The binder covers a surface formed mainly by β-strands, where hydrophobic side chains lie among acidic ones, bordered by loops and parts of helices. The target is an antitoxin from the Enterobacter cloacae complex, possibly a single domain of it, and the binder is an antibody Fv. All structures and outcomes are computed, so statements about binding describe predicted interface quality and rest on no experiment.

Target sequence: MKSYITVHSCIIGSGNDFEIDYSSDCMHFEKRDKAIKHGLKNQGSDDFNVGVVDDGRLVSLDWMNEVVSSDPDELHKIELAIGLND

Starting design: VH: QVQLVQSGAEVKKPGASVKVSCKASGYTSELHLISWVRQAPGQGIEWMGWIFLFNGDTNYAQKVQGRVTMTTDRSTSTAYMDLRSLRSDDTAVYYCARHLPIVSRDDPLYTTLKVWGQGTTVTVSS VL: DVVMTQSPLSLPVTLGQPASISCRSSQSLLDSKGNNYLNWFQQRPGQSPRRLIYKASNLSSGVPDRFSGSGSGTDFTLKISRVEAEDVGFYYCMQNYQLPLTFGGGTKVEIK

The two are predicted to dock like this:
């Protein structure tokens, strides 16, 4: 069963030494549009991605409806950072 | 929905400069690269460079290196492309295009152009 | 620079029939994770380019599923299963494997 969360990105640092930090309130939605509305309401911007969750695993990060990442190694790091299964 | 709105057409003489603006409207984020490309009449598309909205870091194509400056104004979500020492072969439609947001510092090339501006015609003639 | 070569340069098509456009890169666009950094863009007459396909085979949001992409390494294909009148225009491949980003020379699709 797929669900949708918002995943917020924050850049830490500057220049070539920046890193991207991730956070999420881990509120699961049954529909992508609901997750998008949640992200826009809380941020007032498009600085979040939609996390697609399947069986407790992050399977993609999408910007709105467009896949930005489906790399398992990258997604696993993000799962840990946001505490998806805590 | 995000839109990119570019400044209007320009007619310039050789040796002059042109500055094209690209304003993002709608919901916007600083995690995006903005590329500038151009398309000469009846020809293909040439990439000129990109700028990262967050920190202003740039990468210019070698062909225009030294004549181009790309900048941003974060407070207005506007990117600028300034091309100097114009020549007749700089006549083209200039586009800004916003990449999908970056996810990893190590992989910015894997994002690709999603949202395009309407284009700005620059005509360089004597 | 990675040279991108498209063929054909001009592709007259009959409505409702399939169409196919080829793109070849001067070096492999395949990374160690199996991703091909090849994109397809459509430019309708008088309009800005629009991305159709990314990572060789992934359909962009809002693009009809009659468009598909295939290929790997250096050889890539864009297919239109049933050409419609709105498909007239230019098609460009682009690589984002390395800088500078480079485009193919374009393929003009027109109804014959």
């Amino acid at each position: 069963m797929k669900s949708y969360i918002t995943v917020h990105s924050c850049i830490i640092g500057s220049g070539n030494d920046f890193e991207i930090d991730y956070s999420s309130d881990c509120m699961h939605f049954e529909k992508r549009d609901k997750a998008i509305k949640h992200g826009l309401k809380n941020q007032g911007s498009d600085d979040f991605n939609v996390g697609v969750v399947d069986d407790g695993r992050l399977v993609s990060l999408d910007w709105m409806n467009e896949v930005v990442s489906s790399d398992p190694d990258e997604l696993h790091k993000i799962e840990l950072a946001i505490g998806l299964n805590d | 929905q995000v839109q990119l709105v570019q400044s209007g057409a320009e007619v310039k003489k050789p040796g002059a400069s042109v500055k094209v603006s690209c304003k993002a409207s709608g919901y916007t984020s600083e995690l995006h690269l903005i590329s500038w490309v151009r398309q000469a009449p009846g020809q293909g598309i040439e990439w000129m460079g990109w700028i990262f909205l967050f920190n202003g870091d740039t990468n210019y194509a070698q062909k225009v290196q030294g004549r181009v400056t790309m900048t941003t104004d974060r407070s207005t979500s506007t990117a600028y492309m300034d091309l100097r020492s114009l020549r007749s072969d700089d006549t083209a439609v200039y586009y800004c295009a916003r990449h999908l947001p970056i996810v990893s510092r190590d992989d910015p090339l894997y994002t690709t152009l999603k949202v395009w501006g309407q284009g700005t015609t620059v005509t360089v003639s004597s | 620079d990675v040279v991108m070569t498209q063929s054909p340069l001009s592709l007259p098509v009959t409505l409702g029939q399939p169409a196919s456009i080829s793109c070849r890169s001067s070096q492999s666009l395949l990374d160690s994770k199996g991703n091909n950094y090849l994109n397809w863009f459509q430019q309708r007459p008088g309009q800005s380019p629009r991305r159709l396909i990314y990572k060789a085979s992934n359909l962009s949001s809002g693009v009809p599923d009659r468009f598909s992409g295939s290929g790997s390494g250096t050889d890539f294909t864009l297919k239109i299963s049933r050409v419609e009148a709105e498909d007239v225009g230019f098609y460009y491949c682009m690589q984002n494997y390395q800088l500078p980003l480079t485009f193919g020379g374009g393929t003009k699709v027109e109804i014959k």

Residues are numbered sequentially along each chain, not by an antibody scheme. Each trial edits the incumbent, the best design so far, and is compared with it.

In trial 1, heavy-chain R105P in CDR-H3 improves predicted binding and is carried forward. The arginine lies against target F18 and hydrogen-bonds to the backbone of target N16. Proline gives up that bond but touches both F18 and I20, suggesting that a compact nonpolar ring suits this hydrophobic patch better than a long, charged side chain.

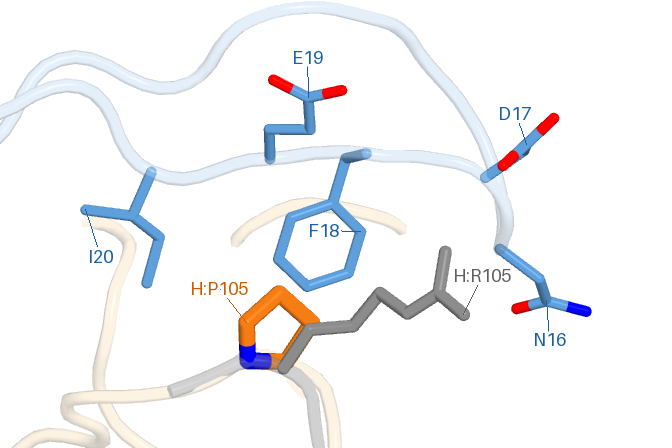
Heavy-chain R105P, with the old side chain in gray, the new one in orange, and target residues including N16, F18 and I20 in blue. In every panel, a dashed line is a polar contact in that particular model; the discussion ignores those that don't recur across predictions.

Trial 2, heavy-chain E30L in CDR-H1, reduces predicted binding. The glutamate only grazes target I11, whereas the leucine makes a backbone hydrogen bond to target D47. That bond needs no hydrophobic side chain, so the leucine may be left exposed with little to gain.

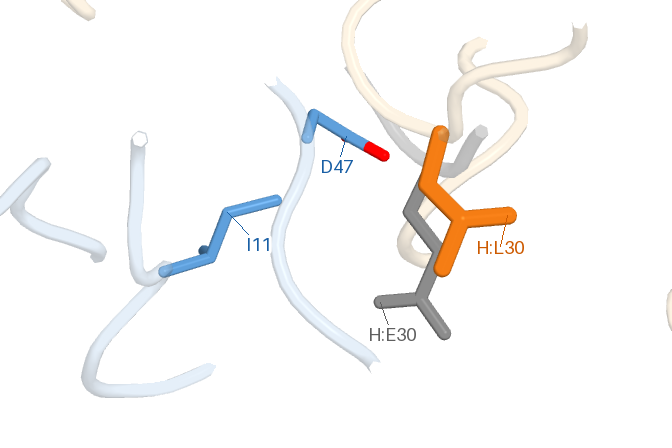
Heavy-chain E30L beside target I11 and D47.

With heavy-chain L109Q in CDR-H3, trial 3 also reduces predicted binding. Neither residue keeps steady contact with the target, but heavy-chain P105 loses its contact with target I20. An indirect effect on the shape of the loop is possible.

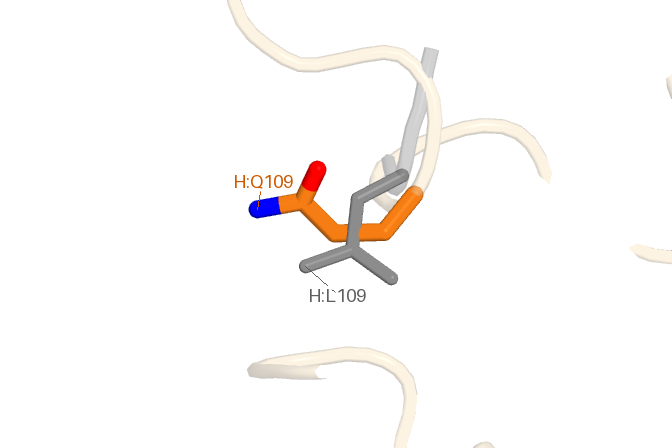
Heavy-chain L109Q, with no target residue near enough to draw.

Trial 4 makes heavy-chain L100V in CDR-H3, and predicted binding is greatly reduced. Leucine spans target W63, E66 and V68, while the shorter valine no longer reaches E66. Light-chain S61 also loses its hydrogen bonds to target N65 and E66. New contacts, from heavy-chain K114 to target W63 and light-chain Y54 to target E66, apparently cannot make up for leucine's reach.

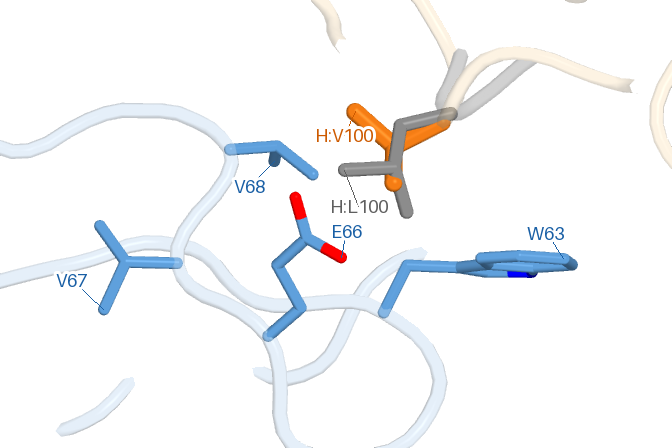
Heavy-chain L100V with target W63, E66 and V68.

Heavy-chain H32Y, the CDR-H1 edit of trial 5, sharply reduces predicted binding. Histidine rests against target W63, but tyrosine merely brushes target D46 and D47, and heavy-chain R98 meets W63 instead. Heavy-chain P101 and I102 lose contact with target V68 and F18, respectively, and heavy-chain N55 loses its bond to the target G15 backbone. The larger ring probably fits poorly and shifts the surrounding loops.

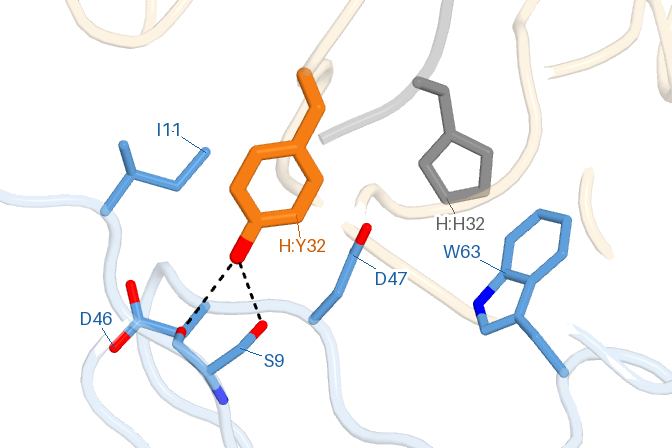
Heavy-chain H32Y near target D46, D47 and W63.

Trial 6 tests heavy-chain H32R at the same site, and again predicted binding is greatly reduced. Arginine finds no lasting target contact despite the acidic residues nearby. Heavy-chain R98 gains a salt bridge to target D47, but heavy-chain F52, N55 and P101 lose interactions with target F18, G15 and V68, respectively. Both replacements suggest that the space beside target W63 suits histidine's smaller size.

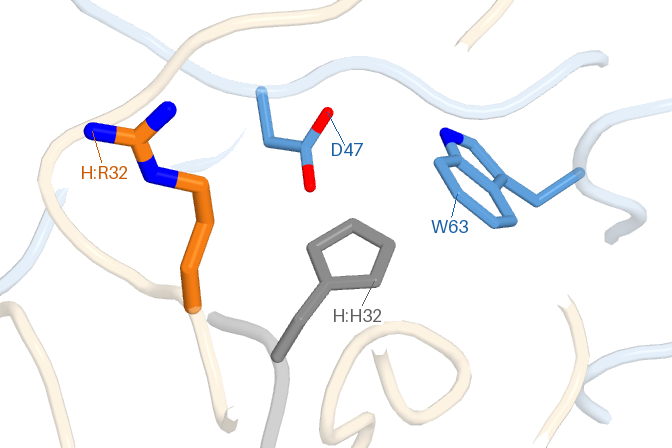
Heavy-chain H32R near target D47 and W63.

In trial 7, heavy-chain L113M in CDR-H3 gives improved predicted binding and joins R105P in the incumbent. Neither side chain steadily touches the target, and heavy-chain Y27 loses its contact with target L40. The contacts do not explain the gain.

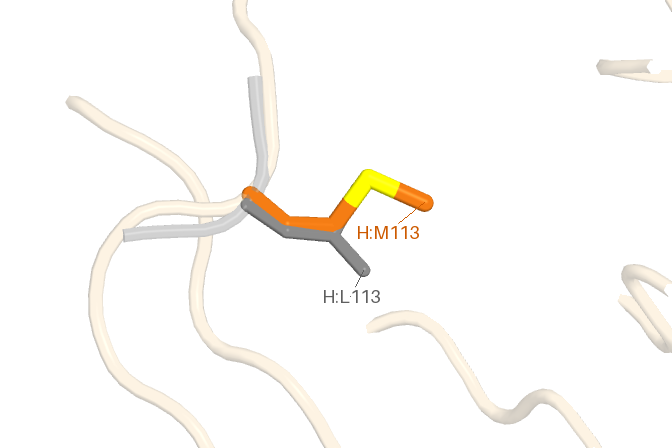
Heavy-chain L113M, with no target residue within drawing distance.

Trial 8 reverses a CDR-H3 charge with heavy-chain K114E, and predicted binding is reduced. Lysine lies along target E66 and forms a salt bridge with it, while glutamate only skims target W63 and E66. Other losses include the contact of heavy-chain V115 with W63. Exchanging attraction for repulsion at E66 is the likely cause.

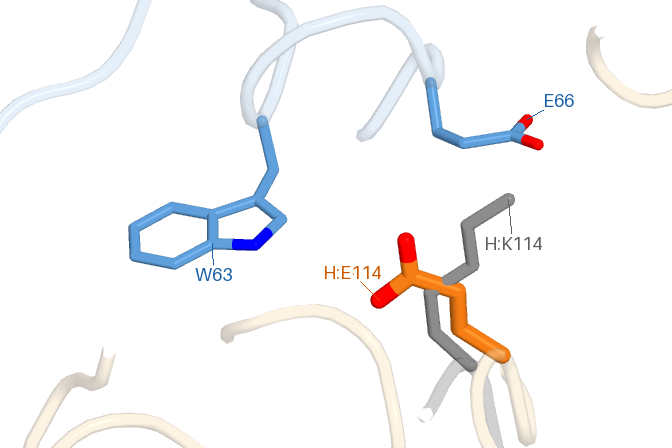
Heavy-chain K114E with target W63 and E66.

Heavy-chain Y110R, in CDR-H3, leaves predicted binding essentially unchanged in trial 9, and the incumbent stands. Neither residue engages the target consistently, which may be why so different a side chain is tolerated.

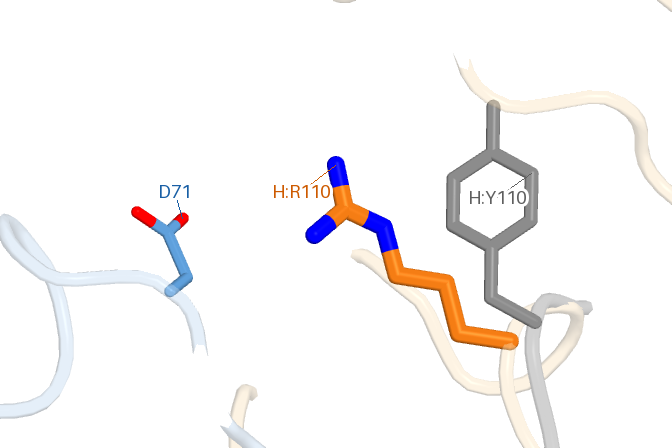
Heavy-chain Y110R with target D71.

Trial 10 introduces heavy-chain I102D in CDR-H3, greatly reducing predicted binding. Isoleucine sits on target F18 and I20, whereas the aspartate variant cannot be placed reliably on the target, so its contacts are unknown. Burying a carboxylate against these nonpolar side chains would be expected to be costly.

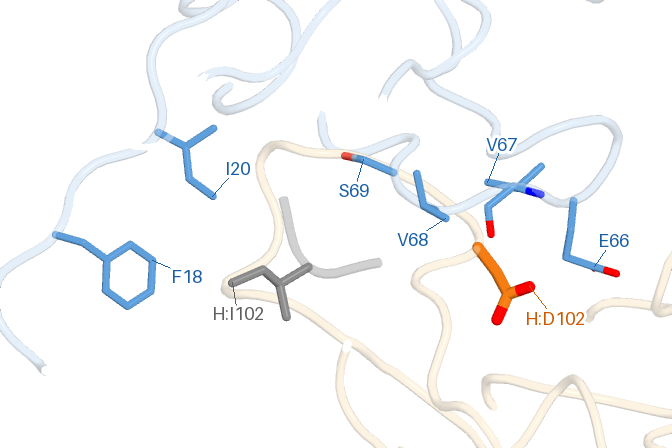
Heavy-chain I102D, laid onto the earlier design's pose, with target F18, I20 and V68.

For heavy-chain F54Y in CDR-H2, trial 11 shows reduced predicted binding. Both rings contact target I11 and F18. Tyrosine adds a hydrogen bond to the target G13 backbone but loses contact with target S14, and heavy-chain N55 no longer rests against target G15. Accommodating the hydroxyl may loosen the fit along this target loop by more than the new bond repays.

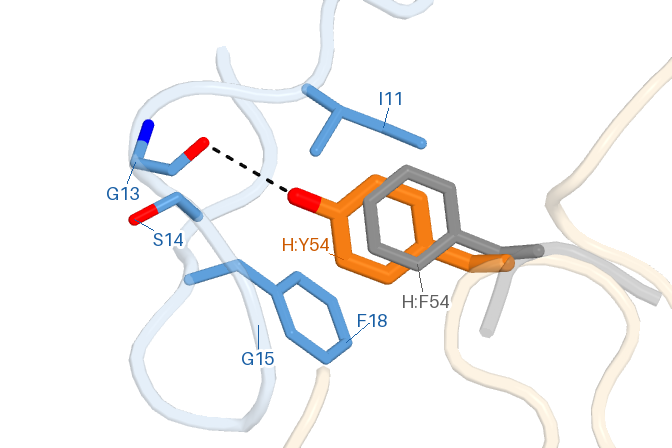
Heavy-chain F54Y with target I11, G13, S14, G15 and F18.

In trial 12, heavy-chain S104P in CDR-H3 strongly reduces predicted binding. Serine makes only glancing contact with target I20, Y22 and E74. Proline settles against I20 and heavy-chain P105 reaches E74, but heavy-chain V103 loses its backbone hydrogen bond to Y22 and its contacts with target L61 and E74. Proline's restricted backbone probably pulls V103 out of position.

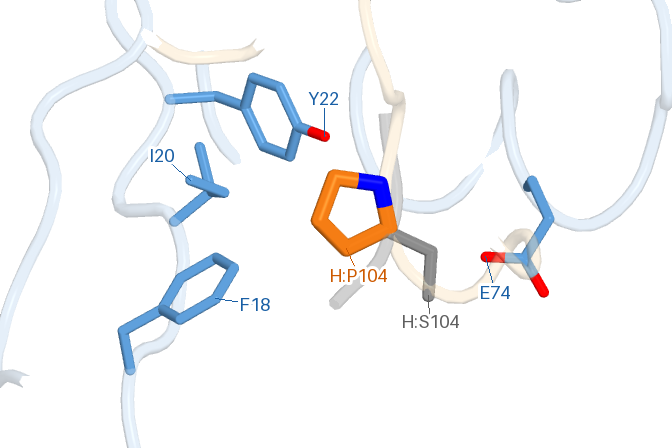
Heavy-chain S104P with target I20, Y22 and E74.

Trial 13 removes a CDR-H1 side chain through heavy-chain L31G, and predicted binding is much reduced. Leucine covers target I11 and I20, while glycine scarcely reaches I11. Heavy-chain F54 also comes away from target S14 and F18, so the leucine appears both to fill hydrophobic space and to support neighbouring CDR-H2.

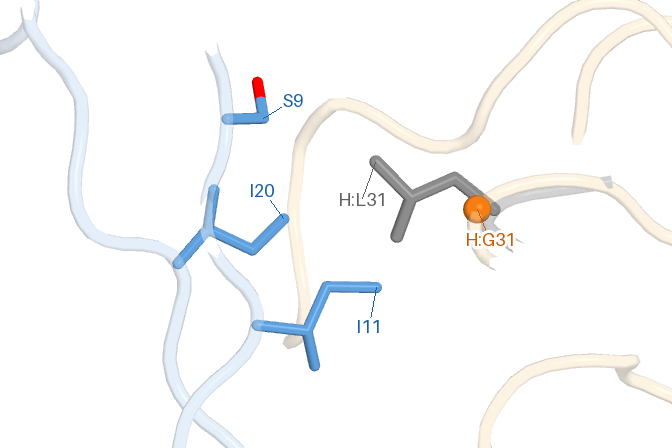
Heavy-chain L31G with target S9, I11 and I20.

Light-chain S61E, in CDR-L2, reduces predicted binding in trial 14. Glutamate keeps the backbone hydrogen bond to target E66 and lies against target N65 and E66, but serine's hydrogen bond to N65 disappears. That loss, perhaps with the added negative charge near E66, could account for the result.

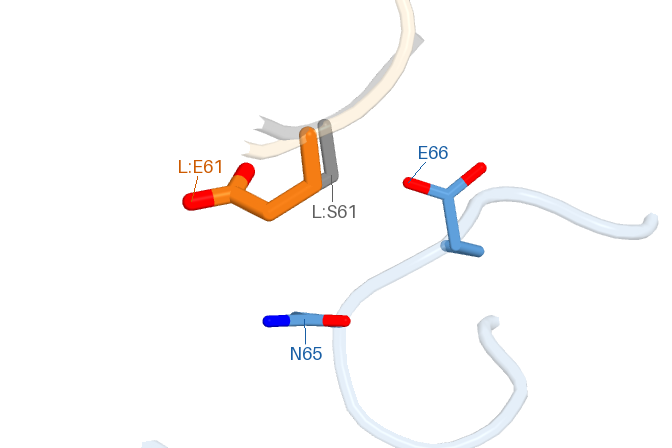
Light-chain S61E beside target N65 and E66.

Trial 15 makes heavy-chain P108L in CDR-H3; predicted binding is improved, and the variant becomes the incumbent. Neither residue has a stable target contact. Elsewhere, heavy-chain K114 gains contact with target W63, while light-chain K33 loses its salt bridge to target D71. Releasing the proline may let the loop settle differently, though the contacts give no firm explanation.

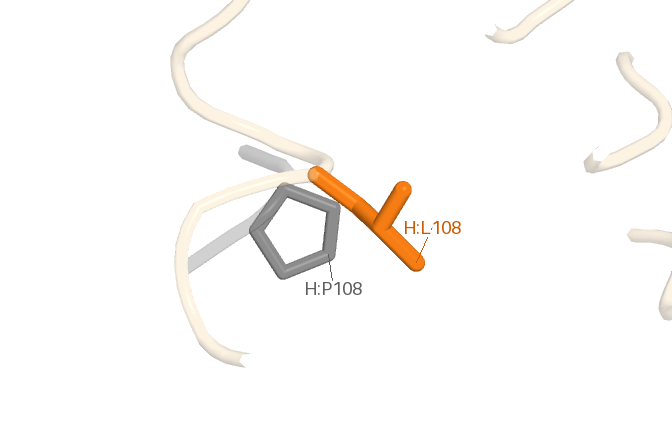
Heavy-chain P108L, with no target residue close enough to show.

With heavy-chain S104D in CDR-H3, trial 16 yields greatly reduced predicted binding. Serine lightly touches target I20 and E74, whereas aspartate puts a negative charge close to E74. Farther away, heavy-chain Y27 and T28 lose interactions with target Q43. Repulsion is a plausible cause, and together with S104P the result suggests a need for a small, neutral residue with an unconstrained backbone.

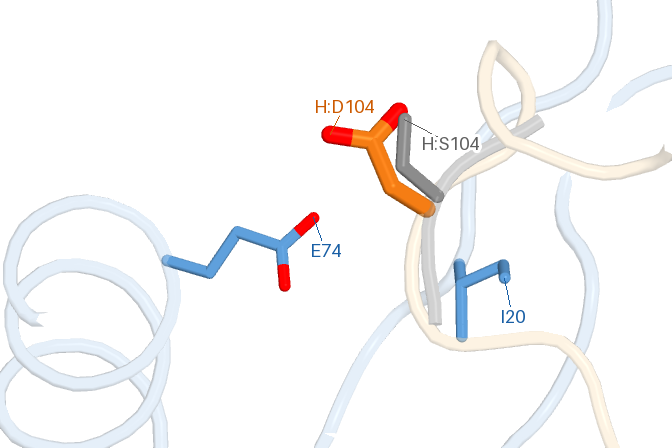
Heavy-chain S104D with target I20 and E74.

In trial 17, heavy-chain V103Y in CDR-H3 severely reduces predicted binding. Valine nestles among target L61, V68 and E74 and makes a backbone hydrogen bond to target Y22. No dependable bound arrangement emerges for the tyrosine variant, whose ring is probably too large for this recess.

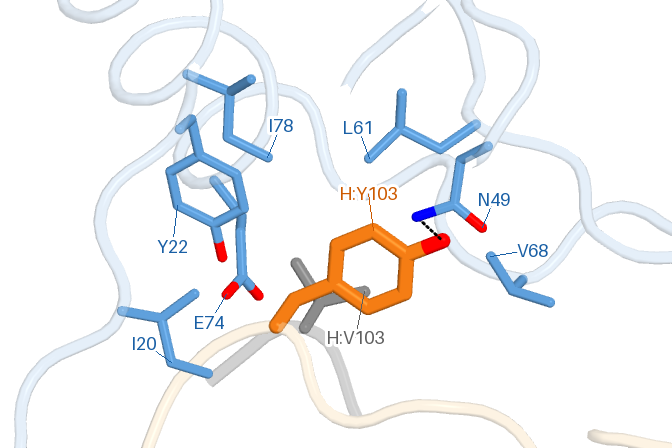
Heavy-chain V103Y with target Y22, L61, V68 and E74.

Trial 18, light-chain S60D in CDR-L2, ends in reduced predicted binding. Serine hardly meets target E66, but aspartate presses against it, bringing like charges together, and heavy-chain K114 loses contact with target W63. Repulsion likely outweighs the closer fit.

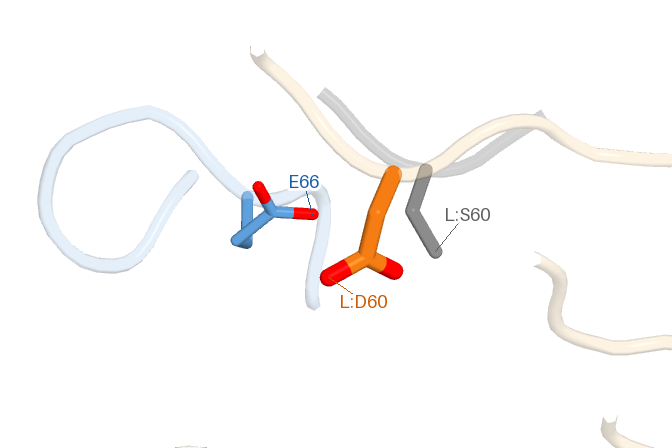
Light-chain S60D beside target E66.

The best design overall carries heavy-chain R105P, P108L and L113M, all in CDR-H3. Its predicted binding is greatly improved over the start, and its interface is modelled with confidence.

Final design: VH: QVQLVQSGAEVKKPGASVKVSCKASGYTSELHLISWVRQAPGQGIEWMGWIFLFNGDTNYAQKVQGRVTMTTDRSTSTAYMDLRSLRSDDTAVYYCARHLPIVSPDDLLYTTMKVWGQGTTVTVSS VL: DVVMTQSPLSLPVTLGQPASISCRSSQSLLDSKGNNYLNWFQQRPGQSPRRLIYKASNLSSGVPDRFSGSGSGTDFTLKISRVEAEDVGFYYCMQNYQLPLTFGGGTKVEIK

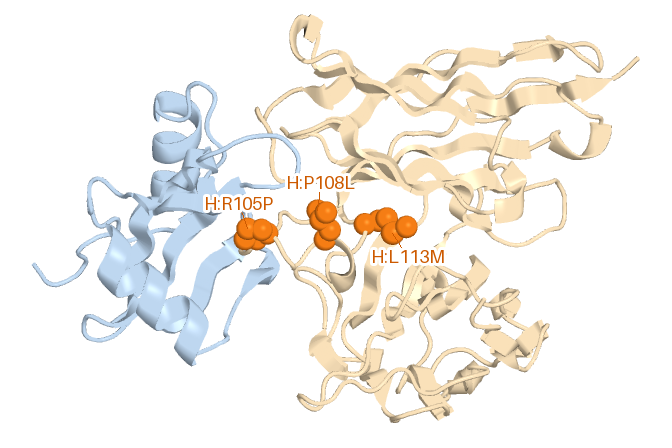
The final complex, with the target in pale blue, the binder in pale orange, and side chains that differ from the start as orange spheres.

Against this target, the predictions favor closely fitted nonpolar side chains over the strands. The patch formed by target I11, F18 and I20 takes aliphatic heavy-chain L31 and I102, aromatic heavy-chain F52 and F54, and proline in preference to arginine at heavy-chain 105. Target L61, W63 and V68 are covered by heavy-chain H32, L100, P101 and V103, where size appears decisive: a small ring at 32, leucine's reach at 100 and a compact valine at 103. Away from direct contact, leucine at heavy-chain 108 and 109 and methionine at 113 are favored for less clear reasons.

At the polar edge, the predictions favor positive charge facing target E66, supplied by heavy-chain K114 and light-chain R51, and small neutral serines at light-chain 60 and 61 and heavy-chain 104. They disfavor new acidic side chains near target E66 or E74, charge on the hydrophobic patch, shorter side chains at heavy-chain 31 and 100, larger ones at heavy-chain 32, 54 and 103, and proline at heavy-chain 104.